Nanobody design against a Spongiibacteraceae STAS domain protein

The target is a STAS domain-containing protein from Spongiibacteraceae, and the sequence used here may be a single domain of it. The binder is a nanobody directed at a site made up largely of beta strands and neighboring loops. Every structure and outcome below is computed by a predictive model, and none is measured.

Target sequence: MIAGKILAADHQGTFVIKLVGDVRLTLCTTIDDYFDTMFCCTNFVGVVIDLSAVEGIDSTSLGLLAKLAIRAKRTYQLMPIVWCPNPDILRLLESMGFHQIFDIREALELTNEELDELAVKAADEASTRSKIIEAHRVLMNMNEKNRETFASLMSTLETC

Starting nanobody: QVQLVESGGRLVQTGGSLRLSCAASGDTFSSLSVGWFRQAPGKEREFVAAINSDGAIKYYADSVAGRFTISRDNAKNTVALQMNSLKPEDTAIYYCAAGRRLFQRGTADYWGQGTQVTVSS

The two are predicted to dock like this:
Amino acid sequence: MIAGKILAADHQGTFVIKLVGDVRLTLCTTIDDYFDTMFCCTNFVGVVIDLSAVEGIDSTSLGLLAKLAIRAKRTYQLMPIVWCPNPDILRLLESMGFHQIFDIREALELTNEELDELAVKAADEASTRSKIIEAHRVLMNMNEKNRETFASLMSTLETC
Amino acid sequence: QVQLVESGGRLVQTGGSLRLSCAASGDTFSSLSVGWFRQAPGKEREFVAAINSDGAIKYYADSVAGRFTISRDNAKNTVALQMNSLKPEDTAIYYCAAGRRLFQRGTADYWGQGTQVTVSS
Repeated sequence: MIAGKILAADHQGTFVIKLVGDVRLTLCTTIDDYFDTMFCCTNFVGVVIDLSAVEGIDSTSLGLLAKLAIRAKRTYQLMPIVWCPNPDILRLLESMGFHQIFDIREALELTNEELDELAVKAADEASTRSKIIEAHRVLMNMNEKNRETFASLMSTLETC
Repeated sequence: QVQLVESGGRLVQTGGSLRLSCAASGDTFSSLSVGWFRQAPGKEREFVAAINSDGAIKYYADSVAGRFTISRDNAKNTVALQMNSLKPEDTAIYYCAAGRRLFQRGTADYWGQGTQVTVSS
């Protein structure tokens, strides 16, 4: 399984964010910080999440994607587009209700020349823990099924 | 201000091909996303394809993926929709639309008048 990485490009306010390989919580600061940068751009008009090269993705990373979608809807009344051709990953997204917050597409064409790999940001244990908790709260607040799925994990994370 | 005029709609047989064109006037066309929507009688207008302002991102409805190709020429202020392997289900009025945002469910700032595509069996 390929170690996880994130690539991104800005095409005149349409952002492309590509996740590659085994996307784990070690990328959570990198992902979350890039989303903040993207939403600070005054020319922001849309975002495409490219999951076509994802081999695995954990619940923290999924929660950060959900956070992105909720913020895009709240701030811009916009539903981000997700390209997810892998049926195993698609089933995972659908199991968490992601079809309700993302426009999931089978067919998308991207140029391959403009994506830049994001440098992985080191984060201390407390900051990483805080992002893990936040990501799971976002998932749990999406629907009752997610609340039940993550209740035990969240109890553990919040009690130290 | 942007004005959009579609052309190229006609009657074609199942399995045939057709190219629609959208000509734009206005000085901001190259900064806009452009898309094609279609509406069959008695149905809601539905998304077909879109292309972002610099052409780097093209996306399609699942029902047309692999059969339709969108392209743009910003020097000529045009967008084209190449439609291959046409089916009777593709029969509709096709609208060109433009806006600054990525298109979802007919949300666009500018609309053309439409061009009729009819696919016979």

Residues are numbered sequentially along each chain, without an antibody numbering scheme. Both chains have an arginine at position 105.

In the starting model, binder A56, K58 and Y60 form backbone hydrogen bonds with target T111, E109 and A107, respectively, pairing CDR2 and the adjoining framework with the target like a strand. Binder S53 and D54 hydrogen-bond to target Q12 and H11, while binder I57 and Y59 cover mostly hydrophobic surface. CDR3 touches target T14, Y76, M79 and I81. Each mutant is compared with the template, the best design at that point, which is initially this nanobody.

S53W, in CDR2, is strongly disfavored by the calculation. The serine hydrogen-bonds to target Q12, whereas the tryptophan mutant cannot be placed on the target with confidence. A bulky ring probably fits poorly where a small polar group sits.

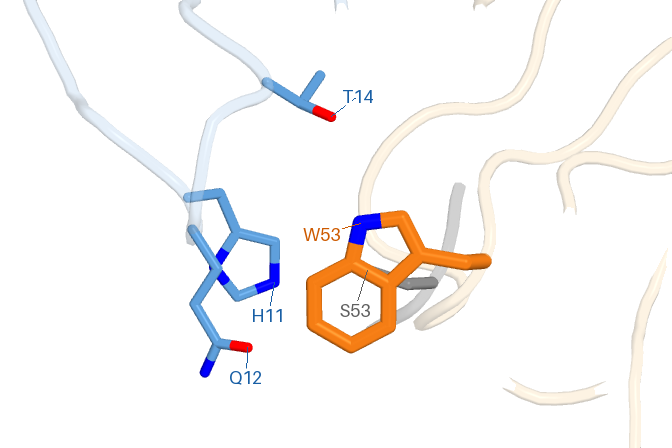
S53W beside target H11, Q12 and T14, with the old side chain in gray, the new one in orange and target residues in blue. These views use one predicted model apiece and draw its polar contacts as dashes; only those that persist from model to model count as bonds in the text.

K58P, also in CDR2, is predicted to weaken binding greatly. The lysine rests against target E109 and pairs with its backbone; with proline, no reliable binding geometry emerges. Proline lacks an amide hydrogen and restricts the backbone, so it likely disrupts the strand pairing.

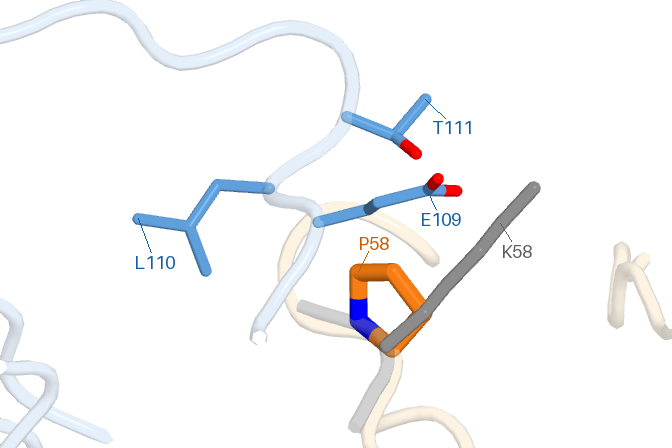
K58P with target E109, L110 and T111.

G99S, in CDR3, leaves predicted affinity about the same. Neither residue keeps a contact with the target. Nearby, binder R101 trades a hydrogen bond to the backbone of target Y76 for one to that of F44, and binder L102 gains a backbone bond with target V45. The rearrangement brings no clear benefit, and the glycine stays.

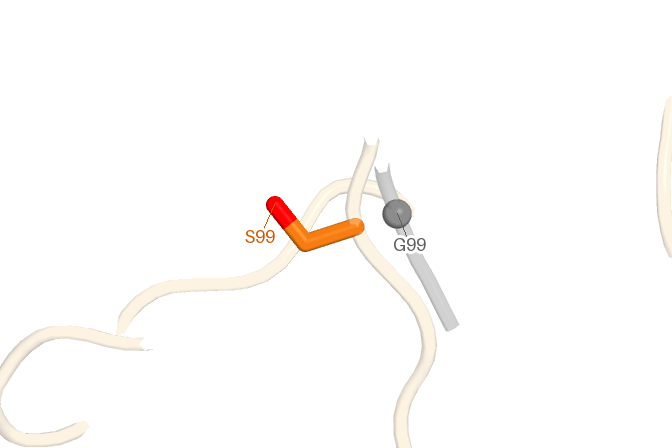
G99S, with no target residue close enough to be drawn.

The CDR3 mutation G106D is neither favored nor disfavored by the calculation. Neither glycine nor aspartate engages the target steadily, which may be why the added charge is tolerated. The starting nanobody remains the template.

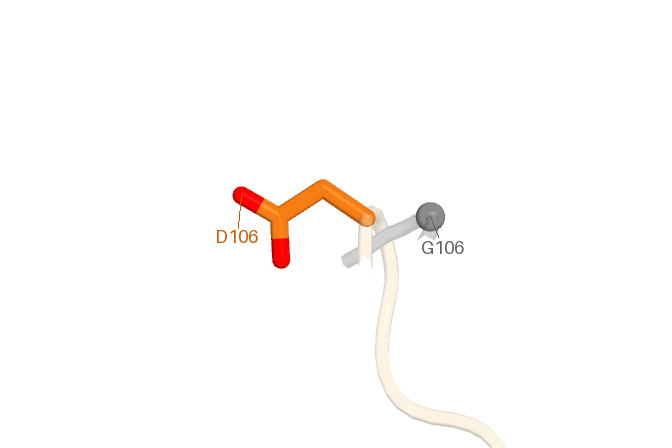
G106D, with no target residue within drawing distance.

With N52T in CDR2, predicted affinity rises. The asparagine only grazes target H11 and T14, and the threonine grazes T14 alone. Elsewhere, binder L102 gains packing and a backbone bond with target V45, binder R101 switches from the target backbone at Y76 to F44, and binder Y59 loses its packing against target R105. Much of this also occurs in G99S without benefit, so the contacts do not fully explain the gain. The beta-branched threonine may help set the shape of CDR2. This mutant becomes the template.

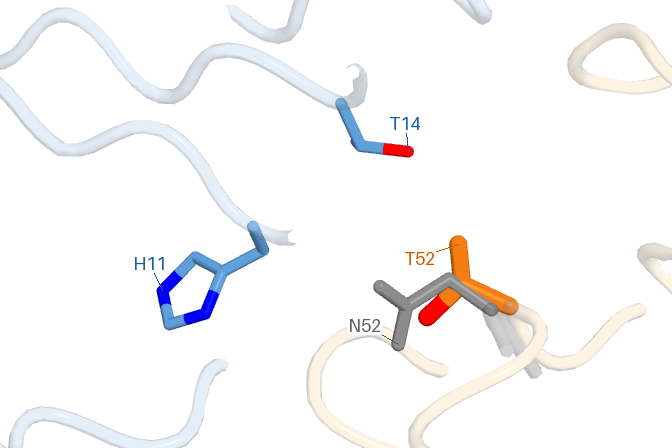
N52T with target H11 and T14.

S53W on the N52T template is a poorer predicted binder. The ring lies against target Q12, replacing the serine's hydrogen bond. Binder A56, I57 and L102 lose packing against target H11, V16 and T14, respectively, which suggests that making room for tryptophan disturbs the surrounding fit.

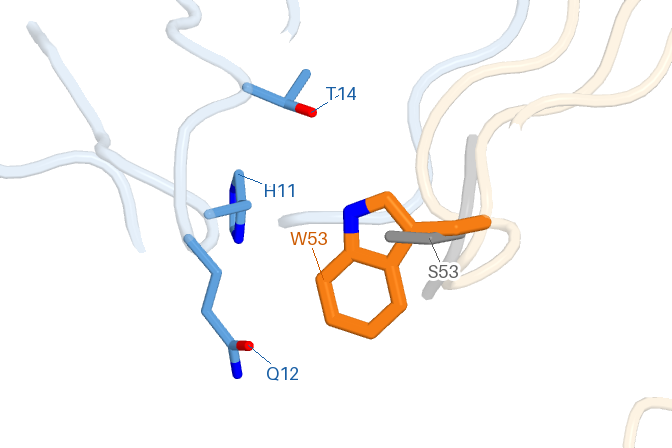
S53W with target H11, Q12 and T14.

Y59S, at the end of CDR2, is predicted to strengthen binding. The tyrosine lies against target I81 and L108, while the serine instead hydrogen-bonds to target R105. Binder D54 regains contacts with target H11 seen in the starting model, and binder R100 bonds to the backbone of target N43, although binder F47, I57 and Y60 each lose some packing. A small hydroxyl side chain suits an arginine partner, and removing the ring may let both loops settle better. Y59S joins N52T in the template.

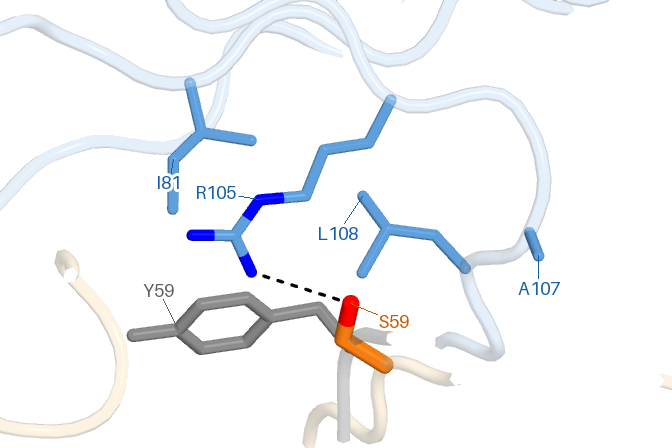
Y59S with target I81, R105, A107 and L108.

Predicted affinity falls sharply with L102F in CDR3. In this template the leucine has no persistent target contact. The phenylalanine reaches target I81, as does binder Q104, but binder R101 loses its bond to the backbone of target V45 and binder F103 loses its backbone bond to target R105. Binder D54 also comes away from target Q12. The new hydrophobic contact seems to pull CDR3 out of a better arrangement.

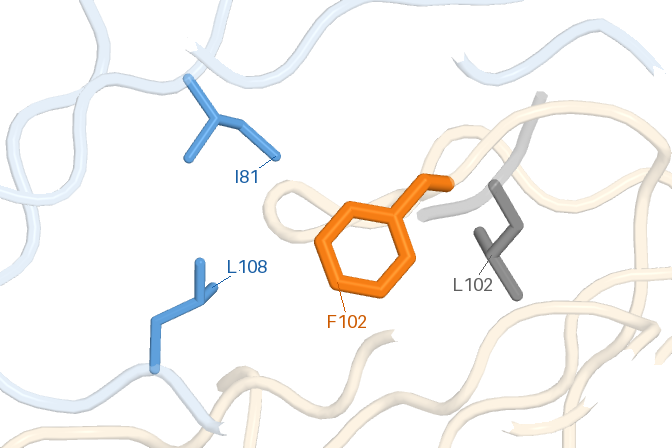
L102F with target I81 and L108, the old binder laid onto the new pose.

The neighboring mutation F103V is disfavored by the calculation. The phenylalanine covers target I81 and bonds through its backbone to target R105, and valine maintains neither contact. The hydrogen bonds from binder S59 to target R105 and from binder R100 to target N43 also disappear. Valine is probably too short to anchor the loop on I81.

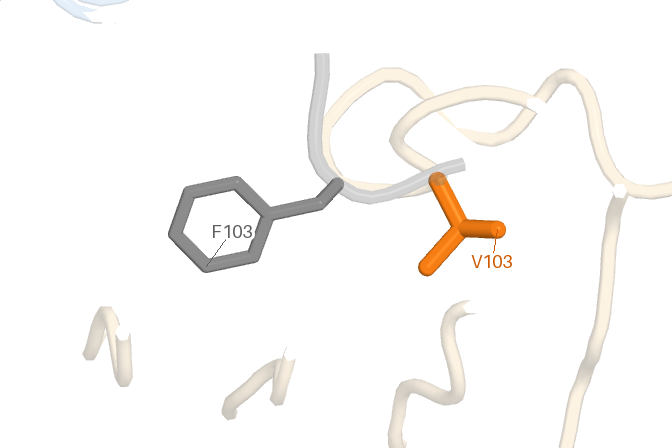
F103V, with the old binder laid onto the new pose and no target residue near enough to draw.

S53W, now alongside N52T and Y59S, is predicted to bind much more weakly. The tryptophan gives up the serine's hydrogen bond to target Q12, lies against that residue and bonds to the backbone of target H11. Its neighbor D54 loses packing against both. The ring apparently makes its own contacts at the expense of the aspartate's.

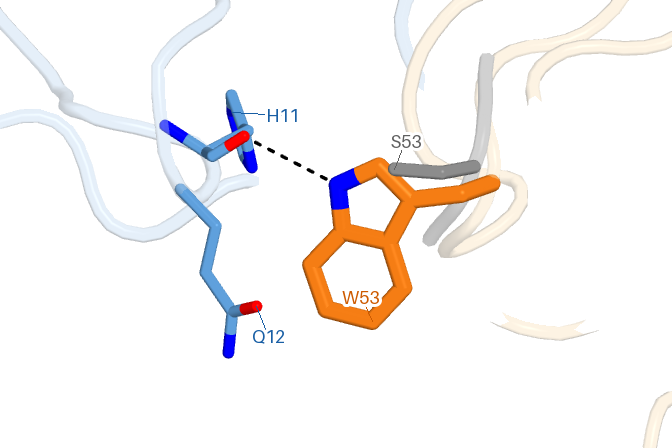
S53W with target H11 and Q12.

G99S on the current template is a far poorer predicted binder. Position 99 still makes no lasting target contact, but binder D54 loses its hydrogen bond and packing with target H11, and binder R100 loses its bond to target N43. Since the same mutation is neutral in the starting nanobody, the present CDR3 arrangement may depend more on glycine's flexibility or small size.

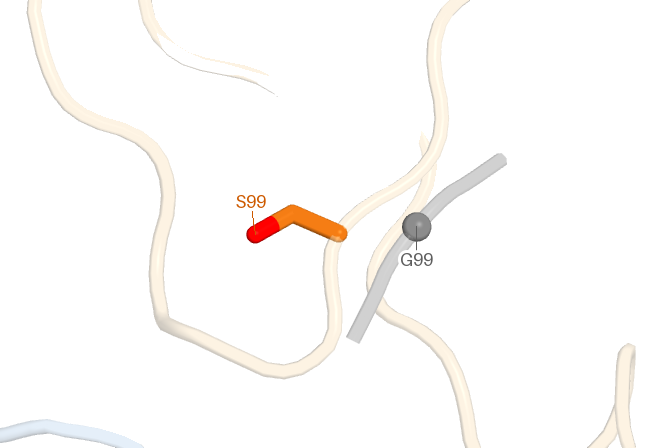
G99S, with no target residue near enough to show.

Binder R105Q, in CDR3, is predicted to weaken binding substantially. The arginine lies against target D103 and forms a salt bridge with it, despite the like charge of target R105 nearby. Glutamine holds no target contact, and binder Q104 and D54 lose packing against target G46 and H11. The salt bridge appears to be worth more than any relief from repulsion.

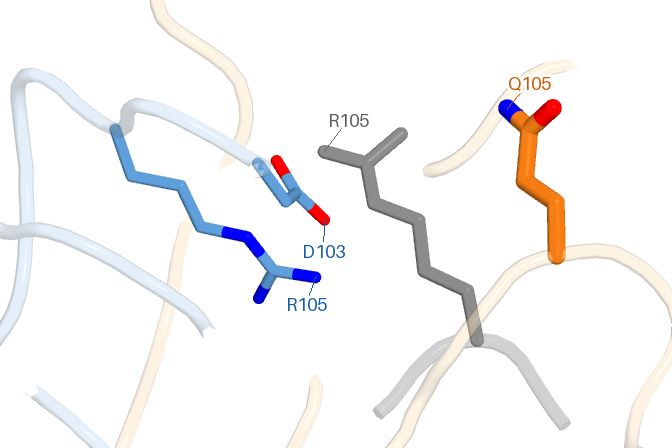
Binder R105Q with target D103 and R105.

With S59T in CDR2, predicted affinity falls. Threonine keeps the hydrogen bond to target R105, adds packing against it and bonds to the backbone of target A107. However, the backbone of binder F103 loses its own bond to that arginine. The extra methyl group may disturb how the two loops share target R105; the local contacts alone would suggest a gain.

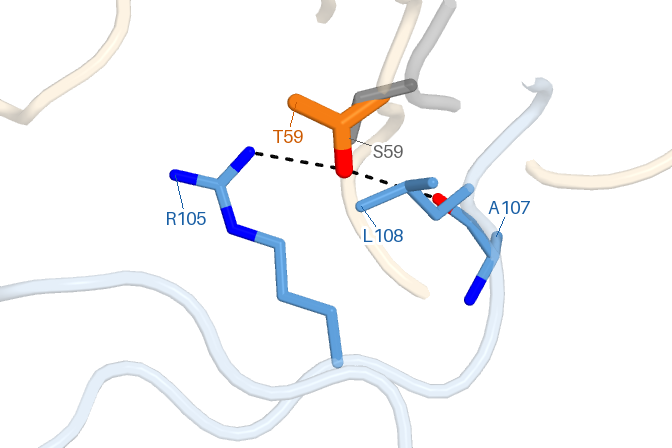
S59T with target R105, A107 and L108.

Binder R105E is heavily disfavored by the calculation. The salt bridge to target D103 is lost, and the glutamate finds no stable partner, plausibly because the two acids repel. The effect extends to CDR2, where S53 loses its bond to target Q12 and D54 loses packing against target H11 and Q12.

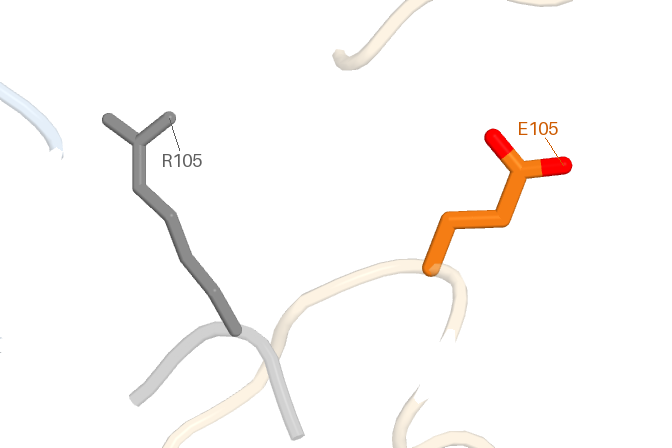
Binder R105E, with the old binder laid onto the new pose and no target residue close enough to draw.

D54N, in CDR2, is a much poorer predicted binder. The aspartate hydrogen-bonds to target H11 and sits against H11 and Q12, while the asparagine mutant yields no dependable pose. The two side chains are nearly the same size, so the negative charge or the second acceptor oxygen probably matters beside the histidine.

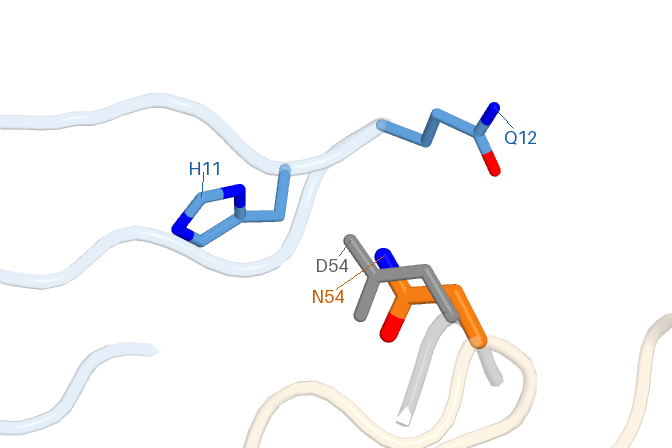
D54N with target H11 and Q12.

F103K, in CDR3, makes predicted affinity fall steeply. The phenylalanine contacts target I81 and R105, but the lysine complex is too uncertain for contacts to be assigned. A positive charge is likely a poor match for a hydrophobic patch bordered by arginine, consistent with a larger penalty than valine incurs.

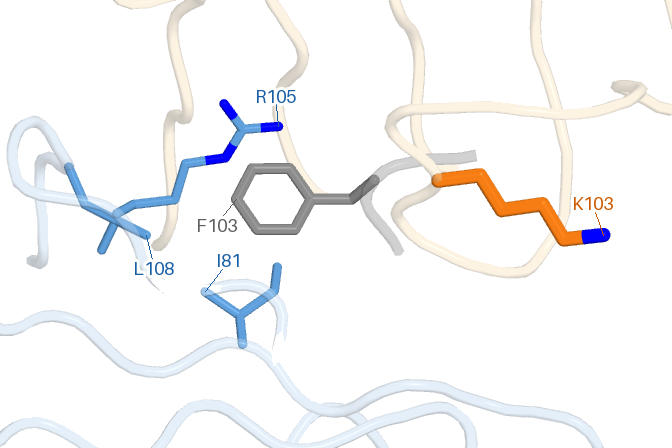
F103K with target I81, R105 and L108.

The binder R105Y mutant is predicted to bind more weakly. Tyrosine gives up the salt bridge to target D103, bonds to the backbone of target Y76 and rests against Q77 and L78. Binder Q104 gains contacts, but binder R101 loses its bonds to the target backbone at F44 and V45. The alternative contacts may explain why tyrosine costs less than glutamine or glutamate.

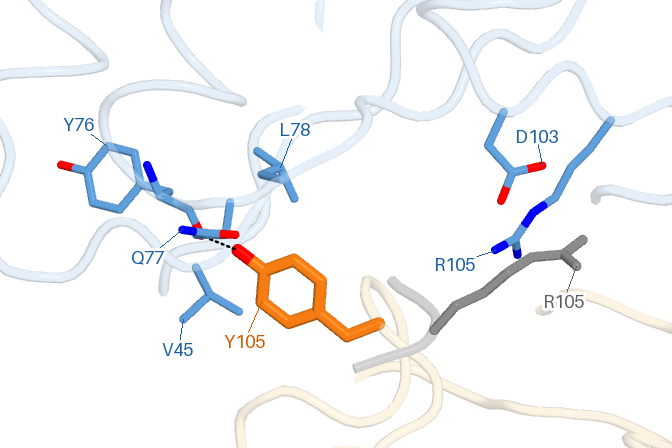
Binder R105Y with target V45, Y76, Q77, L78, D103 and R105.

The best design carries N52T and Y59S. It is a far better predicted binder than the starting nanobody, and its interface is modelled with moderate confidence.

Final nanobody: QVQLVESGGRLVQTGGSLRLSCAASGDTFSSLSVGWFRQAPGKEREFVAAITSDGAIKSYADSVAGRFTISRDNAKNTVALQMNSLKPEDTAIYYCAAGRRLFQRGTADYWGQGTQVTVSS

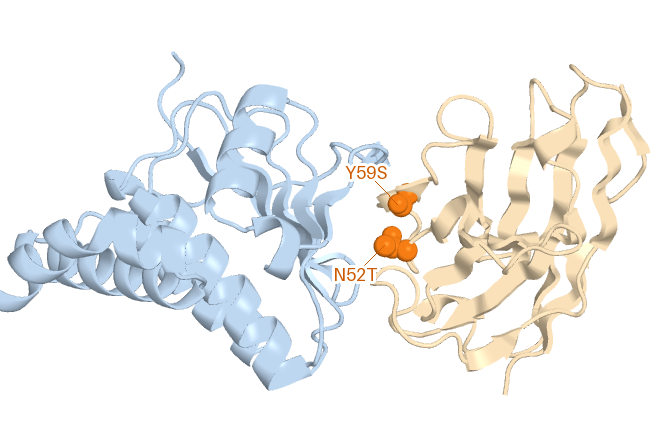
The final complex, with the target in pale blue, the binder in pale orange and the N52T and Y59S side chains as orange spheres.

The predictions favor a binder that pairs its backbone at positions 56, 58 and 60 with target T111, E109 and A107, with binder I57 against target V16 and V48. Around that strand they prefer compact polar side chains: threonine at 52, serine at 53 facing target Q12, aspartate at 54 facing target H11, and serine at 59 facing target R105. In CDR3 they favor phenylalanine at 103 over target I81 and arginine at 105 paired with target D103. Binder G99 and L102 are best retained, probably because they let R100 and R101 reach the target backbone from N43 to V45.

The calculations argue against proline at binder position 58, tryptophan at 53, phenylalanine at 102, tyrosine or threonine at 59, valine or lysine at 103, and loss of the native charge at 54 or 105. On this target, a new contact at a mutated residue is generally disfavored when it displaces hydrogen bonds made by CDR3 or loosens binder D54 from target H11 and Q12.